Designing a helical minibinder against a bacterial sigma-70 factor

The site posed a problem of mixed chemistry: its helices carried greasy and aromatic side chains close to charged ones. A binder had to cover nonpolar surface without burying charges that lacked a partner. The target was the DNA-directed RNA polymerase sigma-70 factor from Sphingobacteriaceae, and the binder was a 66-residue, two-helix miniprotein.

Target sequence: MYSYKDKADADLFDMLRGDDEGAFTELYNRHWKKLFVAAASRTIRLEDAEEIVQDIFTALWRRRQTLNLTSELTHYLAVSVKYRIIVTLDKYYNQERYIDSMLYKEQVDDSTQEGLAFNELTEELAKHVQQLPEKCRLVFQLSRDEGYSQKQIAETLQISEKTVEAHLGKAFKTLRAKLASFMMTLL

Starting binder: MSEELKARIRYEKAMLRKFKKMRKMLRKRADNPDAIVLLEILKGALKEVERELKSDEEELEEEEEQ

Every structure and outcome here came from computer prediction, and none from a laboratory measurement. Each round made several substitutions in the template, the best design up to that point, and was compared with it. Substitutions always refer to the binder, and target residues are identified as such.

1. With p.Tyr11Gln + p.Leu26Ile + p.Arg29Tyr + p.Leu38Met, computed binding stayed about level. In helix 1, Ile26 added target Leu121 to its Phe118 contact, and Tyr29 hydrogen-bonded to the target's Gly115 backbone. In helix 2, Met38 newly reached target Phe118 and Thr122. However, Gln11 lost the tyrosine's packing against target Lys82 and Ile86. The pose shifted, and gains and losses may have cancelled. The starting design remained the template.

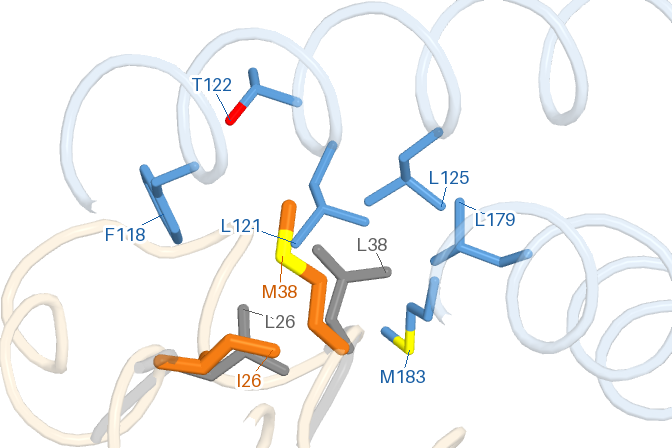
p.Leu38Met and p.Leu26Ile near target Phe118, Leu121 and Leu125, with old side chains gray, new ones orange and target residues blue. Only one of the repeated predictions is pictured each time, with dashes for its possible hydrogen bonds; only those that persist from model to model count as bonds in the text.

2. After p.Lys18Thr + p.Lys28His + p.Leu38Met + p.Ile41Tyr, computed binding went down sharply, and no reliable pose emerged. In the template, Lys18 had rested on target Glu106 and Leu187, Lys28 had formed a salt bridge with target Glu114, and Ile41 had fitted against target Leu175, Arg176 and Leu179. Since round 1 had tolerated Met38, the lost lysines or bulky tyrosine seemed likelier causes. The variant was discarded.

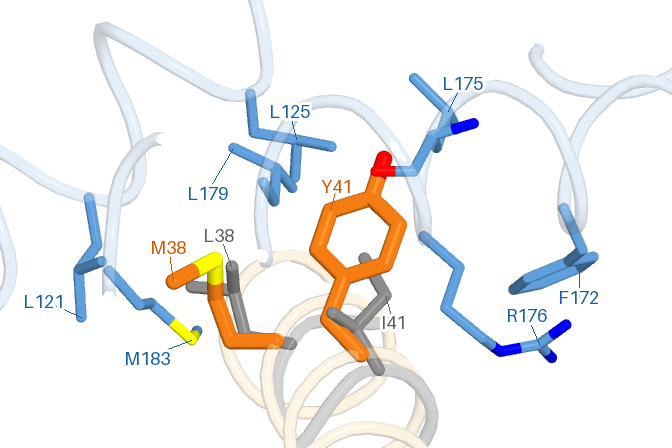
p.Ile41Tyr and p.Leu38Met near target Leu125, Leu175 and Leu179.

3. The combination p.Ala7Ile + p.Ala14Met + p.Arg29Phe sent computed binding up. Both helix 1 alanines had only grazed the target. In a shifted pose, Ile7 packed against target Ile86 and Asp90, and Met14 against target Tyr93 and Glu96. Phe29 kept the arginine's contact with target Phe118 and added Glu114 and Gly115. Larger nonpolar side chains probably covered more surface, though none could be credited alone. This became the template.

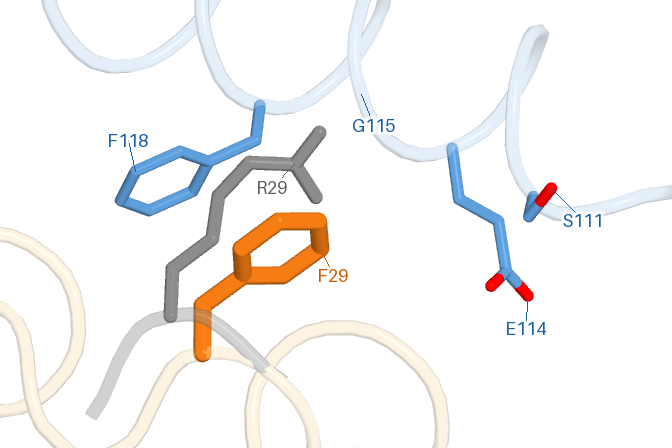
p.Arg29Phe beside target Glu114, Gly115 and Phe118.

4. Under p.Met22Lys + p.Met25His + p.Phe29Ile, computed binding went down steeply. The complex could not be modelled with confidence. Met22 had nestled among target Leu121, Met183, Leu186 and Leu187, where a lysine's charge would be costly to bury. Met25 and Phe29 had both touched target Glu114, so their replacement may have contributed too. The template was kept.

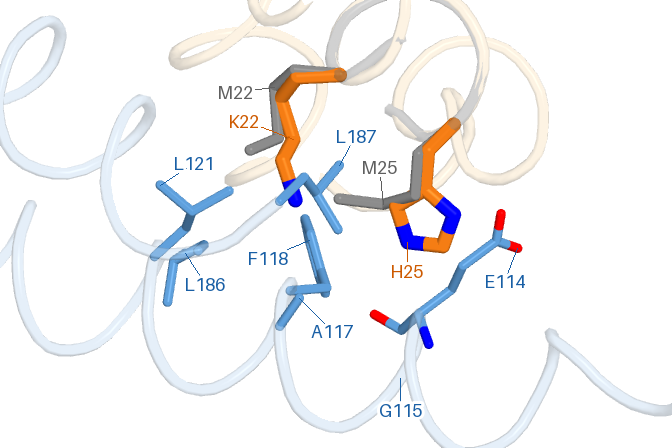
p.Met22Lys and p.Met25His near target Glu114, Leu121 and Leu187.

5. For p.Met22Leu + p.Asp34Gly + p.Glu48Pro + p.Glu52Ala, the result was a large drop in computed binding. The pose moved, and Leu22 retained only target Met183 of the methionine's partners. Gly34 gave up a salt bridge to target Arg144, and Ala52 one to target Arg42. Glu48 had scarcely met the target, but proline there could have distorted helix 2. None of these was carried forward.

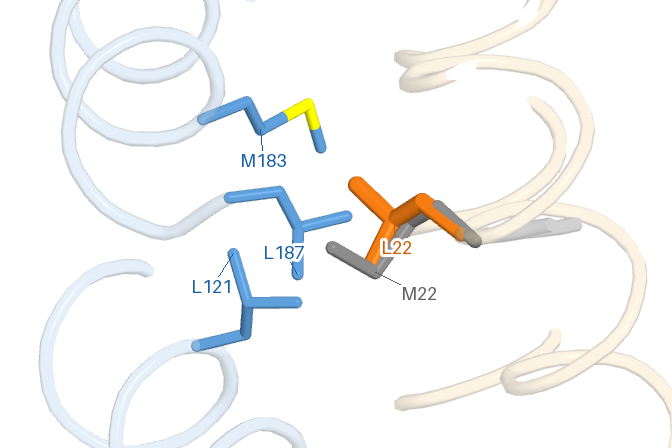
p.Met22Leu among target Leu121, Met183 and Leu187.

6. With p.Met15Gln + p.Ala45Leu + p.Glu62Ala, computed binding went up. In helix 2, Leu45 kept the alanine's contact with target Arg176 and extended to Ala180. Gln15 lay against target Met184 as the methionine had, and position 62 made no lasting contact in either form. The leucine's extra packing was the most plausible explanation, although it was not tested alone. All three entered the template.

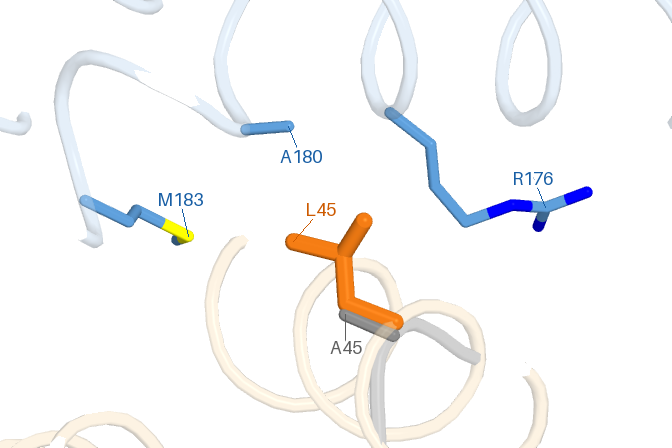
p.Ala45Leu beside target Arg176, Ala180 and Met183.

7. Introducing p.Arg10Ile + p.Asp34Phe + p.Leu38Ile drove computed binding far down. No trustworthy pose remained. Arg10 had held no stable contact, but Asp34 had paired with target Arg144, and Leu38 had sat among target Phe118, Leu121, Leu125 and Met183. Phenylalanine could not replace the salt bridge, and isoleucine, which branches nearer the backbone than leucine, may have fitted poorly. The template stood.

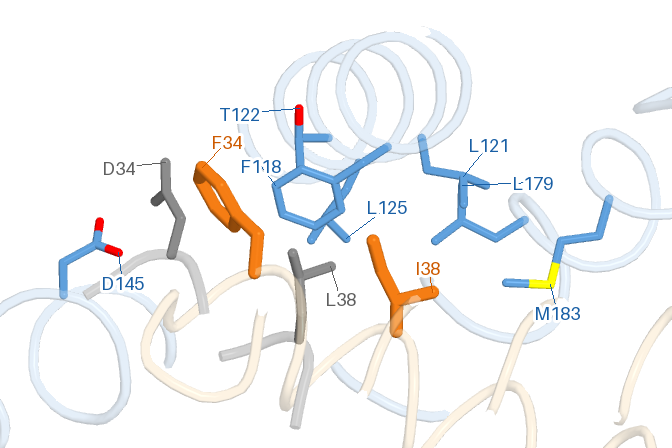
p.Leu38Ile and p.Asp34Phe near target Leu121, Thr122 and Leu125.

8. Following p.Asp34Gln + p.Leu38Tyr + p.Ile41Tyr, computed binding went down heavily, without a dependable pose. Gln34 removed the charge facing target Arg144. Leu38 and Ile41 had occupied adjacent helical turns, with Ile41 against target Phe172, Leu175, Arg176 and Leu179. Two large rings bearing hydroxyls may have overcrowded this mostly nonpolar surface. The variant was set aside.

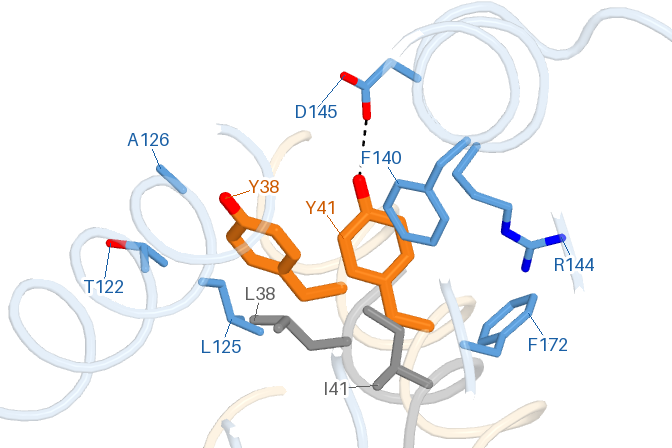
p.Ile41Tyr and p.Leu38Tyr with target Leu125, Phe140 and Phe172.

9. The set p.Ile7Asn + p.Tyr11Ile + p.Phe29Trp brought computed binding down. In this template, Ile7 and Tyr11 had little contact to lose, and Trp29 touched the same target residues as phenylalanine: Glu114, Gly115 and Phe118. Elsewhere, Leu38 lost target Phe118, while Lys18 gained a hydrogen bond to the target's Leu187 backbone. The contacts did not clearly explain the decline, and the template was retained.

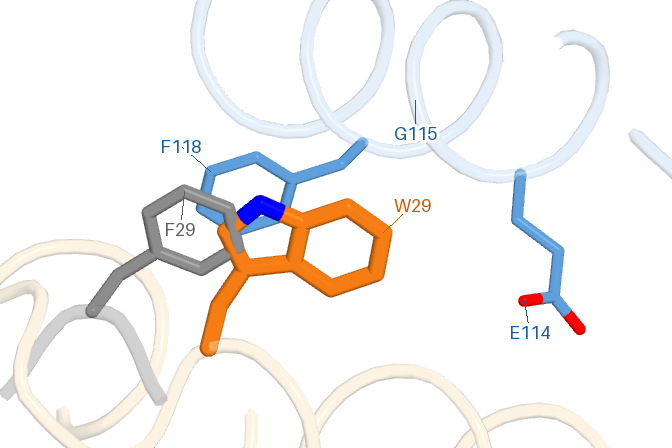
p.Phe29Trp against target Glu114, Gly115 and Phe118.

10. With p.Met14Phe + p.Phe29Arg + p.Val37Thr + p.Glu65Ala, computed binding was essentially unchanged. Phe14 packed against target Ile44, Glu96 and Met184, where the methionine had only brushed Met184. Arg29 kept just target Phe118. Thr37, similar in shape to valine, held target Leu125 and Phe140 but lost Arg144. Position 65 stayed clear of the interface. The changes may have offset one another, and none was adopted.

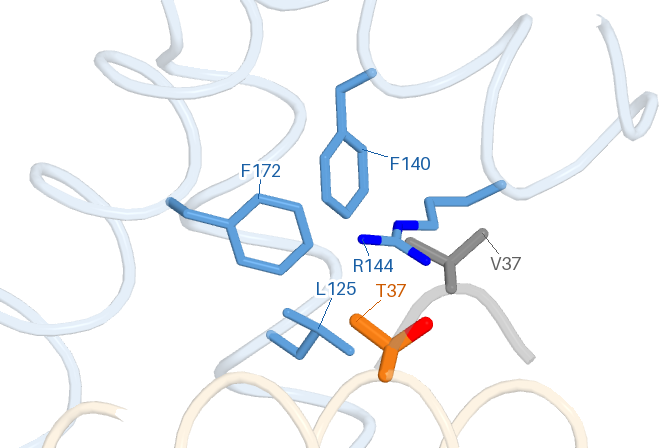
p.Val37Thr near target Leu125, Phe140 and Arg144.

11. After p.Arg8Gln + p.Lys18Asp + p.Lys21Met + p.Phe29Ile, computed binding went down a long way, and the binder could not be placed reliably. Arg8 and Lys21 had made little or no contact. Lys18, however, had lain against target Met184, and aspartate lacked its long hydrocarbon stem. Ile29 removed the ring beside target Phe118, as in round 4. Either loss could have mattered, and the template stayed.

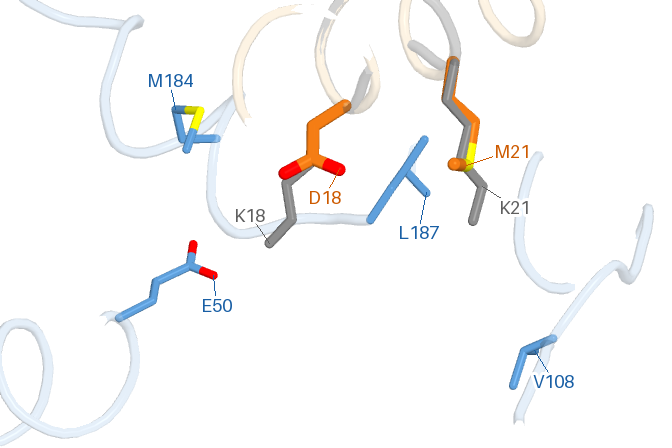
p.Lys18Asp and p.Lys21Met near target Met184 and Leu187.

12. Making p.Arg8Val + p.Arg10Lys + p.Tyr11Asp + p.Val37Thr moved computed binding up. Asp11 formed a salt bridge with target Arg42 and touched Ile86, whereas the tyrosine had only skimmed target Met184. Val8 packed against target Lys82 and Tyr83, where arginine had found no steady partner. As the pose shifted, the binder's Met1 and Glu4 also engaged. Lys10 stayed free, and Thr37 behaved as in round 10. Less positive charge probably suited this basic patch. This design became the template.

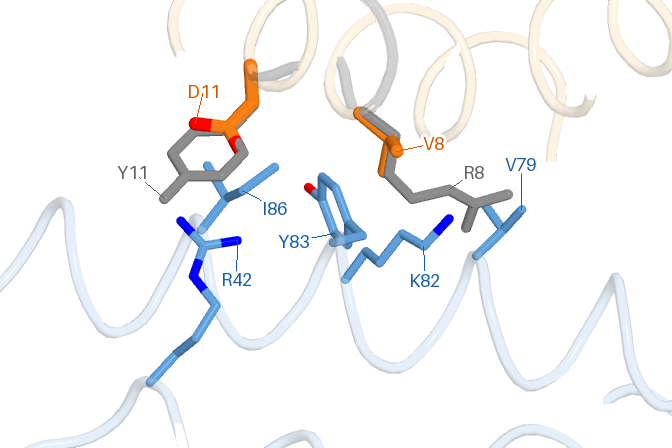
p.Tyr11Asp and p.Arg8Val facing target Arg42, Lys82, Tyr83 and Ile86.

13. With p.Pro33Lys + p.Ala35Gly + p.Ser55Leu + p.Glu59Ala, all in helix 2, computed binding went up. Unlike the proline, Lys33 reached the target, hydrogen-bonding to its Asp145 backbone. Gly35 largely withdrew from target Phe118, but Leu38 regained it, and the binder's Leu42 met target Met183. Leu55 and Ala59 surrendered hydrogen bonds to target His75, Thr70 and Ser71. Better central packing may have outweighed those peripheral losses. All four joined the template.

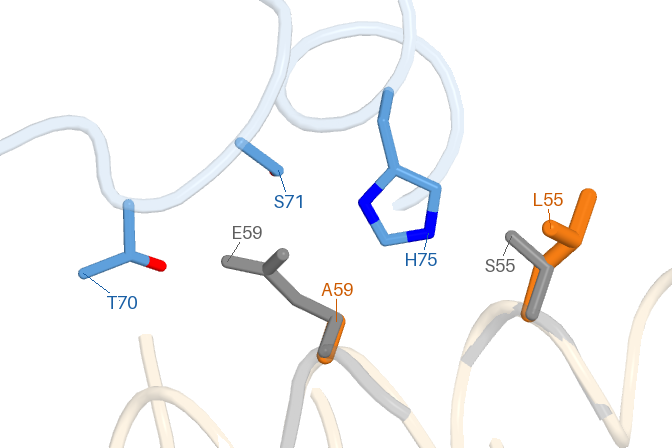
p.Glu59Ala and p.Ser55Leu near target Thr70, Ser71 and His75.

14. The substitutions p.Met1Glu + p.Arg17Pro + p.Lys18Glu + p.Leu38Met took computed binding sharply down, leaving no credible pose. Met1 had touched target Tyr76, and Arg17 had hydrogen-bonded to the target's Met102 backbone and packed against Tyr104. Proline could have kinked helix 1, just where Glu18 reversed the charge beside target Met184. Met38 was a weaker suspect, given round 1. The template was unchanged.

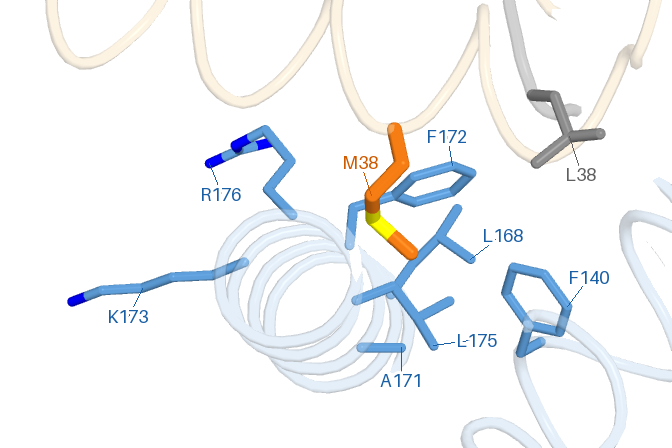
p.Leu38Met with target Phe140, Phe172 and Leu175.

15. For p.Glu4Met + p.Met14Phe + p.Phe29Arg + p.Lys33Pro, computed binding went down. Met4 and Arg29 preserved contacts with target Tyr83 and Phe118, respectively, and Phe14 added target Tyr98 and Met184. Pro33, however, lost the hydrogen bond to target Asp145. Leu38 and Leu42 both left target Met183, and Asp34 replaced Glu40 as the salt-bridge partner of target Arg144. Looser seating of helix 2 was a possible cause. The variant was not kept.

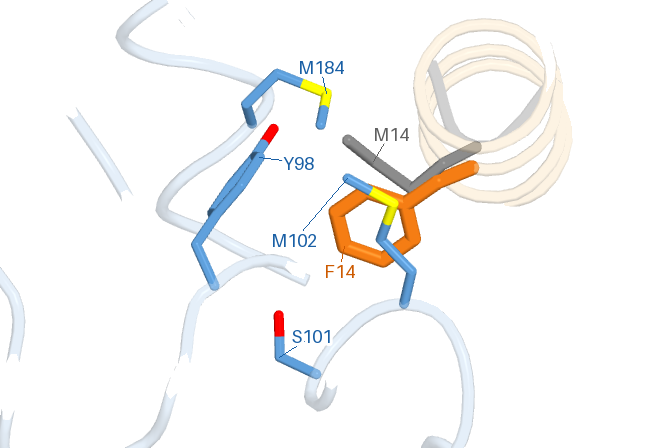
p.Met14Phe among target Tyr98, Met102 and Met184.

16. With p.Met1Asp + p.Asp11Tyr + p.Glu12Asp + p.Met22Asn, computed binding fell. Asp1 lost target Tyr76, while Asp12 preserved the salt bridge to target Lys82. Tyr11 exchanged the salt bridge with target Arg42 for a hydrogen bond. Asn22 hydrogen-bonded to the target's Met183 backbone but lost the methionine's broad nonpolar packing. Both exchanges probably gave up more than they returned, and the template remained.

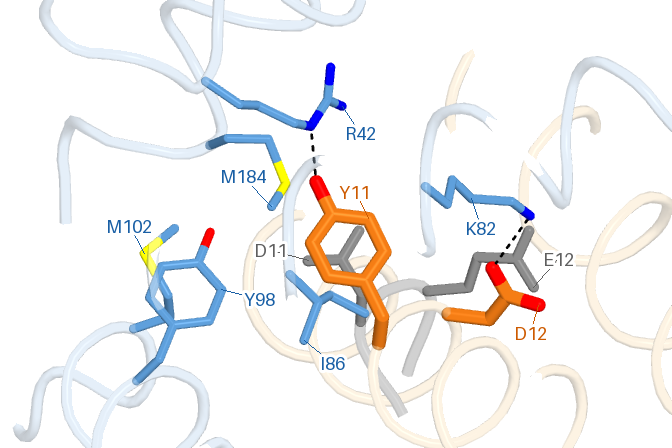
p.Asp11Tyr and p.Glu12Asp near target Arg42, Lys82 and Ile86.

The best design was therefore that of round 13, carrying the substitutions of rounds 3, 6, 12 and 13. Its computed binding was far above that of the start, and its interface was predicted with confidence.

Final binder: MSEELKIVIKDEKMQLRKFKKMRKMLRKFADNKDGITLLEILKGLLKEVERELKLDEEALEAEEEQ

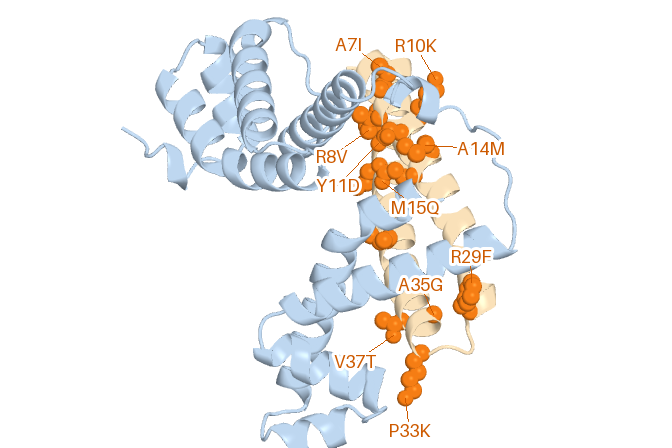
The whole final complex, with the target pale blue, the binder pale orange and side chains that differ from the start as orange spheres.

The predictions favored a nonpolar centre bordered by matched charges, although no substitution was tested singly. At the centre were binder Phe19, Met22, Leu38, Ile41 and Leu45, covering target Leu121, Leu125, Leu179, Ala180 and Met183. They pointed to a long, flexible methionine at 22 and medium-sized aliphatic side chains along helix 2. Phe29 covered target Phe118, although arginine was tolerated there once. Small nonpolar residues at 7 and 8 suited target Tyr83 and Ile86.

Around the edge, the models favored Asp11 facing target Arg42, acids near target Lys82, Arg144 and Arg176, Lys28 beside target Glu114, and Lys33 within reach of the target's Asp145 backbone. They argued against replacing Lys18, Met22 or Asp34, placing tyrosine at 38 or 41 or isoleucine at 29, and putting proline in mid-helix. Each of those changes appeared only in rounds where computed binding went down.